# Mutating a minibinder against a PTS EIIA domain

The target was a PTS EIIA type-2 domain-containing protein from Bacilli, a member of a family that relays phosphate during bacterial sugar uptake.

Target sequence: MEFTLDNILLNCHAKEKKELLSIIADHAERIGVSTDSRALFTDFIAREEEGMTGLQDGFAIPHAKSSAVNQVTVFYVRNESVLFDWETFDEQGVKHIFALLVPIAEQGTKHIEMLSKLATALMEDHFKQKVSNSMNEQELADVIEQAMNGVEVE

Starting binder, a helical design of 92 residues: NIQVIVFDRIRELFRQLRASTDDDEKIALVEEIGALVRIFMGLILGELFGDPRGNNSPEEEESLERQAADIVDNPTLSEREKVRELERLRDQ

Structure prediction before any mutation:
């Protein structure tokens, strides 16, 4: 999967989890990976109601398998403030969001391998530190694409 | 939902880690947390890429949740055994 500047949203100013998910859904429609931002937002919210998506160290992985998504998509989103209405393992709130968008028709392909590598990277302190500390969108795109495509990040 | 049971266990272990003053206990907790986080991430990926429903009824989902809770709360299982049983339940 190519990970470009369209996959990155920095400097978001959401005040709560739902506002951030709405921003993500709107962006997905704006760049053409979603056909209906309101349906995608509803699918994000329905998934959040089924269980928690917060991890640790300020990270979360909100996700949706949605008829409003036309291709497997990953966004990295950074909010300016920490969102404490997002439950996490370590109770530290959320500032760094990896949003996962999957079409209903997706049946497990090379995309599962790619997202498995991203999930593994999210358990590594080095990857989380590189993502958290970077202020450069192109550097973020490169680091995240390398993580998803199986190149170990030193 | 098995994900909720696993999530709540991870959070409880983080609370124990923060409260711990024993280095051997801390090492064990970090290892247990890591194993459970891998299970949690696998459950998310299975949700996204698996068959959209597996045809579970509300009663079947409630039974799976009870089984996950019983595994987590079972004092006769080591944490490694709990991880293995939760993996088996995830793959059902």

The site on the target ran from loops carrying M52, L55 and E87 to E91, across strands bearing H63, L100 and V102, to a helical surface including I112, L115 and M123. The binder initially met it mainly with its first two helices.

All structures and outcomes here were computed, not measured, so every statement about binding is a prediction. At each step, a script mutated the parent, meaning the best binder so far.

Step 1. The binder with R38K, L48Q and F49Y was predicted to bind far more weakly than the parent. In the parent, L48 lay against the target's H63, L100 and V102, and F49 against a patch including I112 and L115. Neither replacement kept a steady contact. The binder took a different pose, with K38 pairing with target E113 where R38 had touched M123. Adding polar groups to a largely hydrophobic patch may have unseated it.

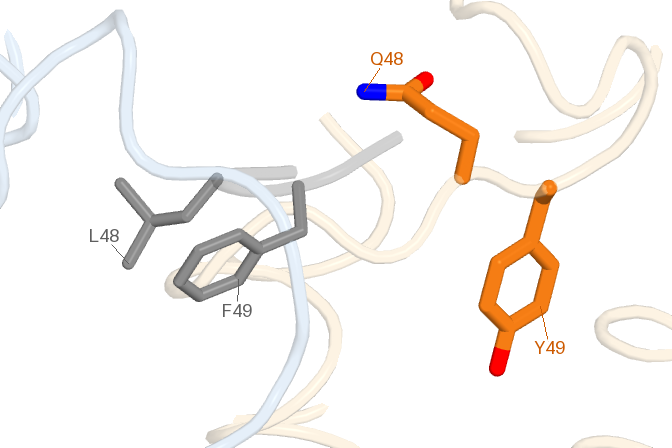
Binder mutations F49Y and L48Q, with the old binder laid onto the new pose, old side chains gray and new ones orange (target residues, blue in close-ups, are too distant to appear). In every panel, a dashed line is a polar contact in that particular model; the discussion ignores those that don't recur across predictions.

Step 2. The variant V4I, F7V and R11W showed a loss in predicted affinity. Position 4, already marginal, lost touch, and V7 kept the target's M52 and F89 but not E87 or T88. Tryptophan 11 packed on the target but could not reproduce arginine's salt bridge to E87. The binder's R15 and R18 also lost polar contacts, so a weakened network along this acidic loop was a plausible cause.

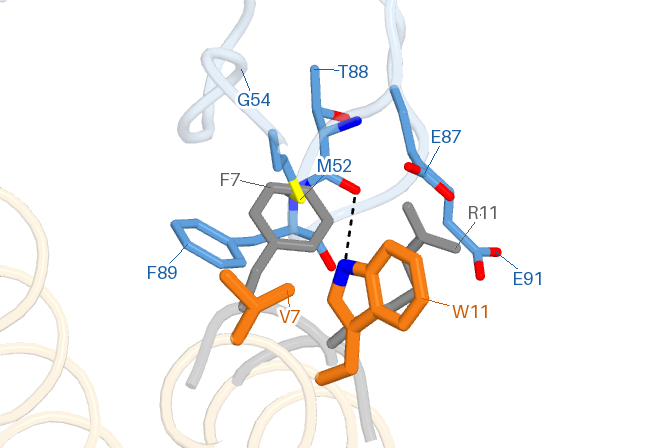
R11W and F7V beside target M52, E87, T88, F89 and E91.

Step 3. The set R15G, L45F and F49L roughly matched the parent in the predictions and was not kept. Glycine gave up the salt bridge to target E91. L49 held only I112 and L115 on the target, while the larger F45 reached L100 and A119 as well as L115. One hydrophobic side chain growing may have compensated for the other shrinking.

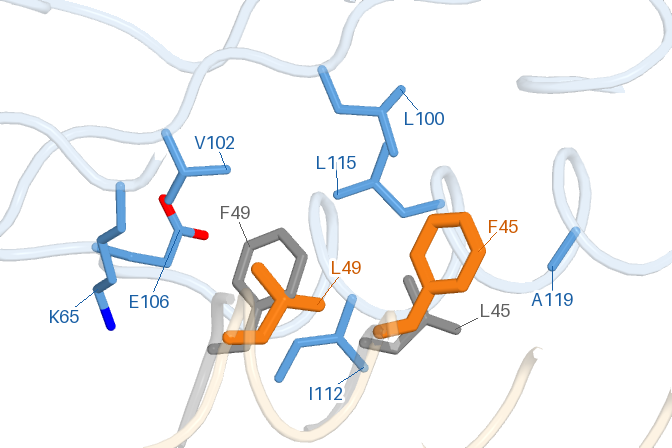
F49L and L45F among target L100, V102, I112, L115 and A119.

Step 4. With F14Q and L48T, the binder was modeled as much weaker than the parent. F14 had rested on the target's Q56, F89 and D90, but in a changed pose Q14 met M123 instead. T48 made no lasting contact. Both mutations exchanged a hydrophobic side chain for a smaller, polar one, and either could have dislodged the binder.

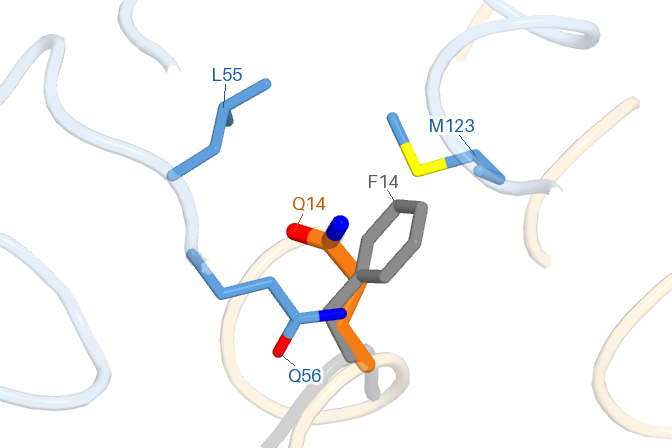
F14Q with target L55, Q56 and M123, the old binder laid onto the new pose.

Step 5. F7Y with L48Y brought a large drop in computed affinity. Y7 kept phenylalanine's contacts and added hydrogen bonds to the target backbone. Y48 also gained one, to target A64, but no longer touched L100, and the binder's R15 lost its salt bridge to E91. The contacts did not readily explain so large a drop, though burying a hydroxyl can cost more than its hydrogen bonds return.

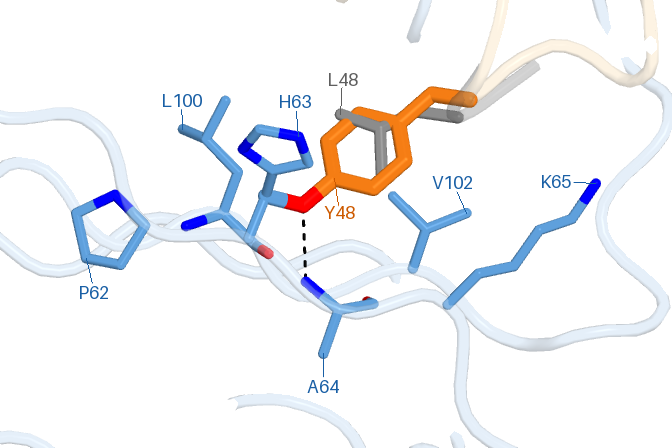
L48Y against target H63, A64, K65, L100 and V102.

Step 6. The combination R15L, L48F and F49S was predicted to underperform the parent by a wide margin. All three positions lost their hold on the target, the pose shifted, and the binder's R11 parted from target E87. Since losing R15 had been tolerated in step 3, the likelier trouble lay at 48 and 49, where a rigid ring replaced leucine and a small polar serine replaced phenylalanine.

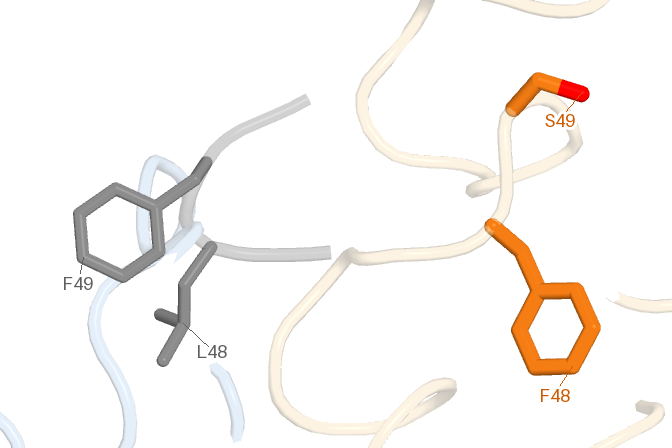
F49S and L48F, with the old binder laid onto the new pose and no target residue near enough to draw.

Step 7. The binder carrying Q67N and L77R was predicted to bind more strongly, and became the new parent. Position 67 in its third helix and position 77 in its fourth had no steady target contact before or after. The contacts therefore offered no explanation, and neither mutation could be credited alone.

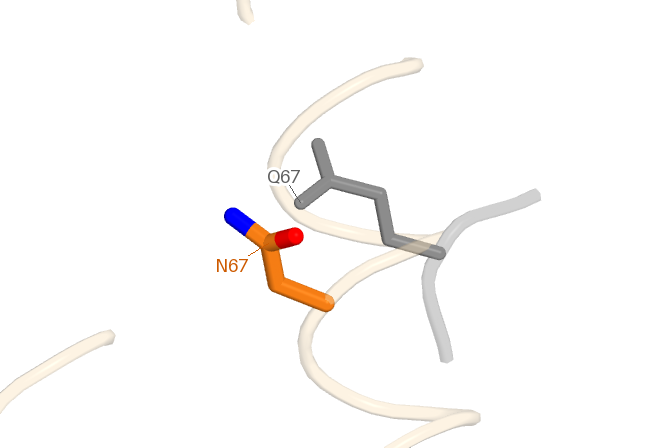
Q67N, with no target residue close enough to show.

Step 8. The variant R18E and E47D lost predicted affinity. The binder's R18 had formed a salt bridge with target E91 and a hydrogen bond to the backbone of D90. Glutamate made neither, and brought negative charge toward an acidic loop. The shorter D47 kept its salt bridge to the target's R47 but lost the packing there and the hydrogen bond to H63. Either change could have contributed.

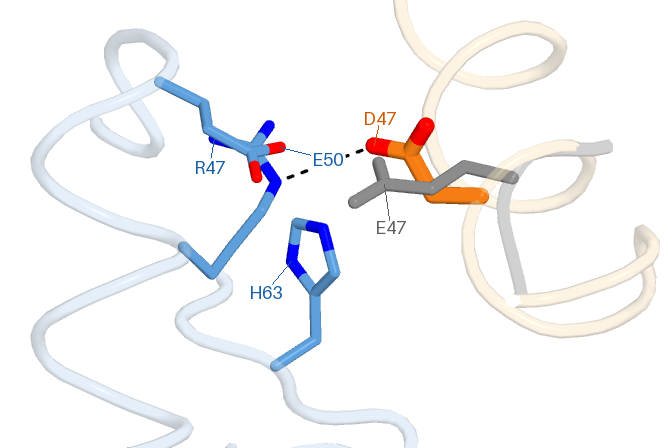
Binder E47D near target R47, E50 and H63.

Step 9. F40V with R53E fell far short of the parent in the predictions. The binder's F40 had packed against target L55 and F89, and valine reached neither. The binder's F7 and R11 also lost some packing. Position 53 had no steady contact in either form, which made the missing ring the likelier cause, although the charge reversal could not be excluded.

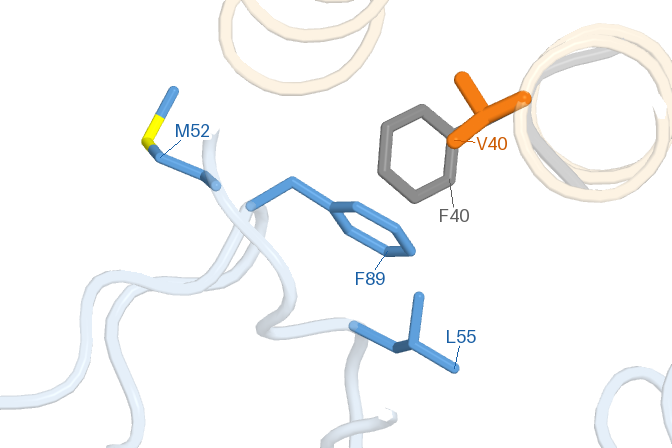
F40V facing target M52, L55 and F89.

Step 10. With N1S, V37I and L89E, the binder was modeled as far stronger, and all three mutations were carried forward. I37 touched the same target residues as valine, F89 and M123, perhaps filling the space better with its extra carbon. S1 gave up a hydrogen bond to the backbone of target E50, and binder position 89 stayed off the interface. Elsewhere, the binder's Q3 moved from target R47 to G51 and M52, and its M41 reached L122. No single mutation could be assigned the gain.

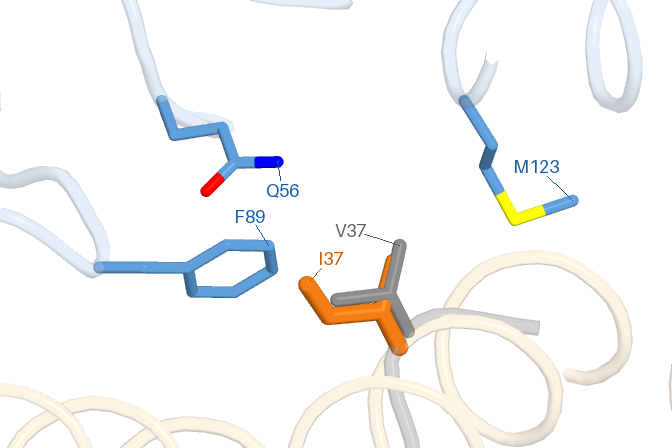
V37I next to target Q56, F89 and M123.

Step 11. F7N, F49E and R66K together lowered the computed affinity. N7 retained only the target's M52 and F89, and position 66 lost a glancing contact with E113. E49 touched I112 and made a backbone hydrogen bond to K65, but left V102, Q107, H111 and L115. A carboxylate was probably a poor substitute for a ring on that largely hydrophobic patch.

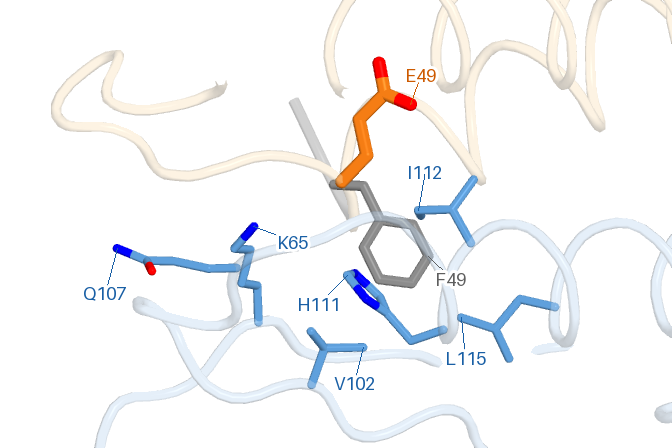
F49E near target K65, V102, H111, I112 and L115.

Step 12. The set V4Q, L48Y and S78Y was predicted to trail the parent by a long way. Q4 only grazed target M52, where valine had packed. Y48 reached L115 but lost V102 and the backbone hydrogen bond to K65. At binder position 78, tyrosine kept only part of serine's hydrogen bonding to target E124 and D125. The losses were scattered, but this was another large drop involving L48.

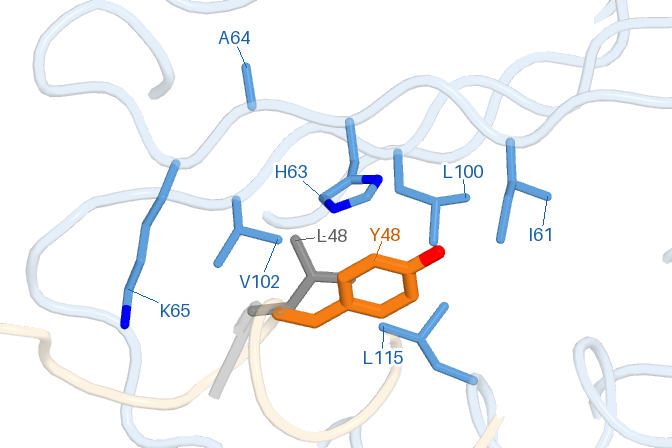
L48Y among target H63, K65, L100, V102 and L115.

Step 13. The binder with F7V and N55I was comparable to the parent in predicted strength and was not adopted. V7 again kept target M52 and F89 while losing E87 and T88, and the binder's I55 only brushed the loop around target E106. Its R11 traded a salt bridge with E87 for one with E91. This suggested that F7V had not been the main problem in step 2.

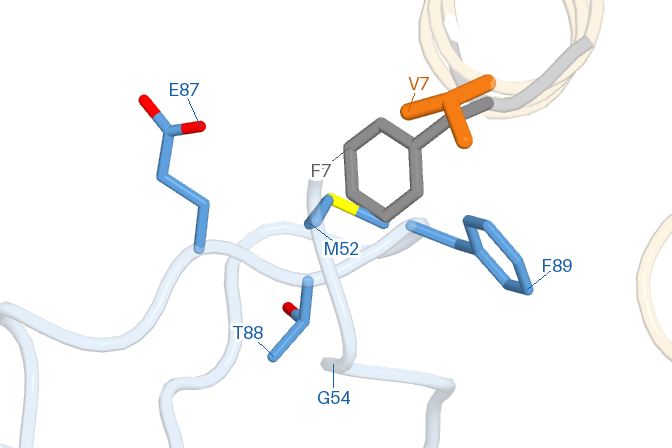
F7V beside target M52, E87, T88 and F89.

Step 14. The variant F7I and F14L left predicted affinity essentially unchanged, so the parent stayed. I7 covered the target's M52 and F89, and L14 preserved phenylalanine's contacts with F89 and D90. Neither position appeared to need an aromatic ring, provided the side chain remained hydrophobic.

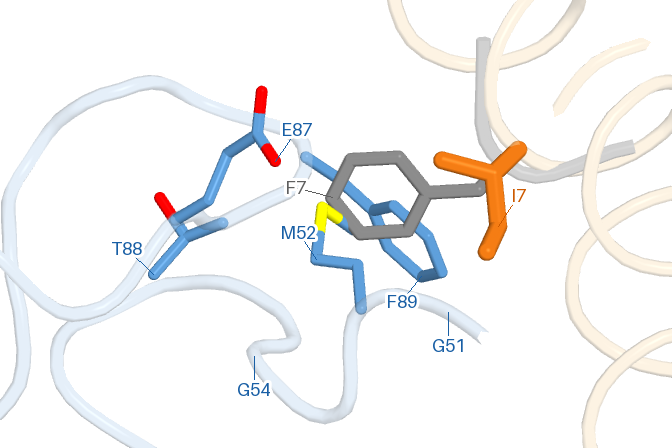
F7I with target M52, E87, T88 and F89.

Step 15. V4F, R38Y and I71L ranked far below the parent in modeled binding. F4 still packed on target M52 and Y38 on M123, while position 71 moved from S116 to T120. The binder's Q3 and E60 lost hydrogen bonds to the target backbone. Bulky rings may have disturbed the fit, but these modest contact changes did not account for the size of the loss.

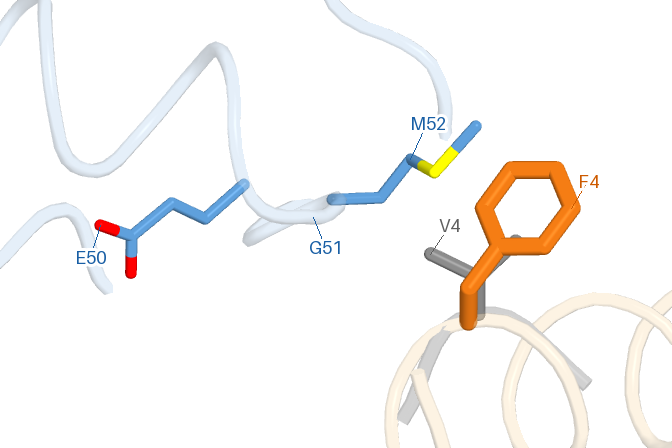
V4F near target E50, G51 and M52.

Step 16. With R15A, E60N and L64I, the binder was predicted to be about as strong as the parent, which was retained. A15 lost the salt bridge to target E91, but the binder's R11 picked one up. N60 replaced a like-charge encounter with target E106 by a hydrogen bond, while losing contact with G108. I64 packed on I112 as leucine had. Gains and losses may have canceled.

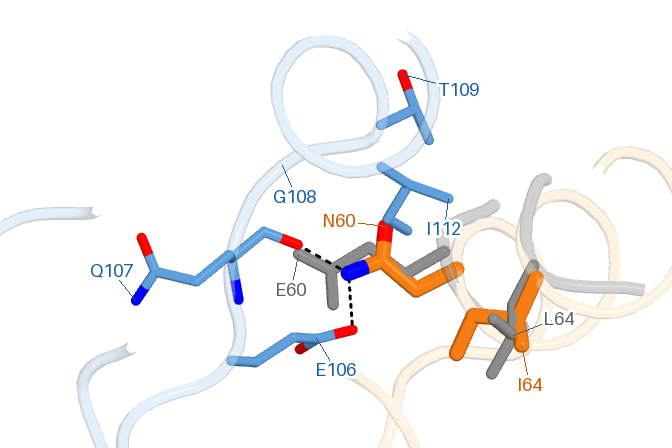
E60N and L64I alongside target E106, Q107, G108 and I112.

The best design came from step 10 and carried N1S, V37I, Q67N, L77R and L89E. It was predicted to bind far better than the starting binder, with a confidently modeled interface. In that model, its N67 and R77 did reach the target, hydrogen bonding to S116 and H126 respectively.

Final binder sequence: SIQVIVFDRIRELFRQLRASTDDDEKIALVEEIGALIRIFMGLILGELFGDPRGNNSPEEEESLERNAADIVDNPTRSEREKVRELERERDQ

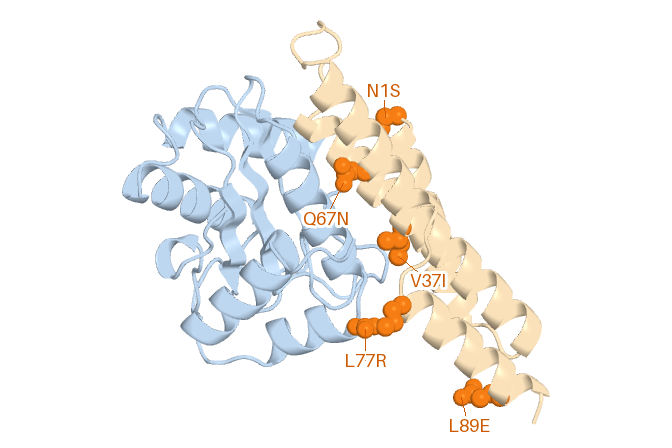
The whole final complex, with the target pale blue, the binder pale orange and side chains that differ from the start as orange spheres.

For this target, the predictions favored a hydrophobic center on the binder's second helix. I37 and F40 covered target F89, M41 and I44 lay on I61, and L45, L48 and F49 spanned the patch around L100, V102 and L115. Leucine looked the safest choice at 48, since every variant replacing it did far worse, though always with other mutations present. Position 40 seemed to need bulk. Position 49 tolerated leucine alongside L45F, while variants with tyrosine, serine or glutamate there lost ground.

On the binder's first helix, the predictions favored hydrophobic side chains at 7 and 14, aromatic or not, and arginines at 11 and 18 facing the target's acidic loop. R15 appeared dispensable. Around the edges, they supported keeping the binder's E47 opposite target R47, and its small S78 by target E124 and D125. With the caveat that no mutation was tested alone, they argued against polar groups in the hydrophobic center, negative charge facing the acidic loop, and bulky rings at binder positions 4, 38, 48 and 78.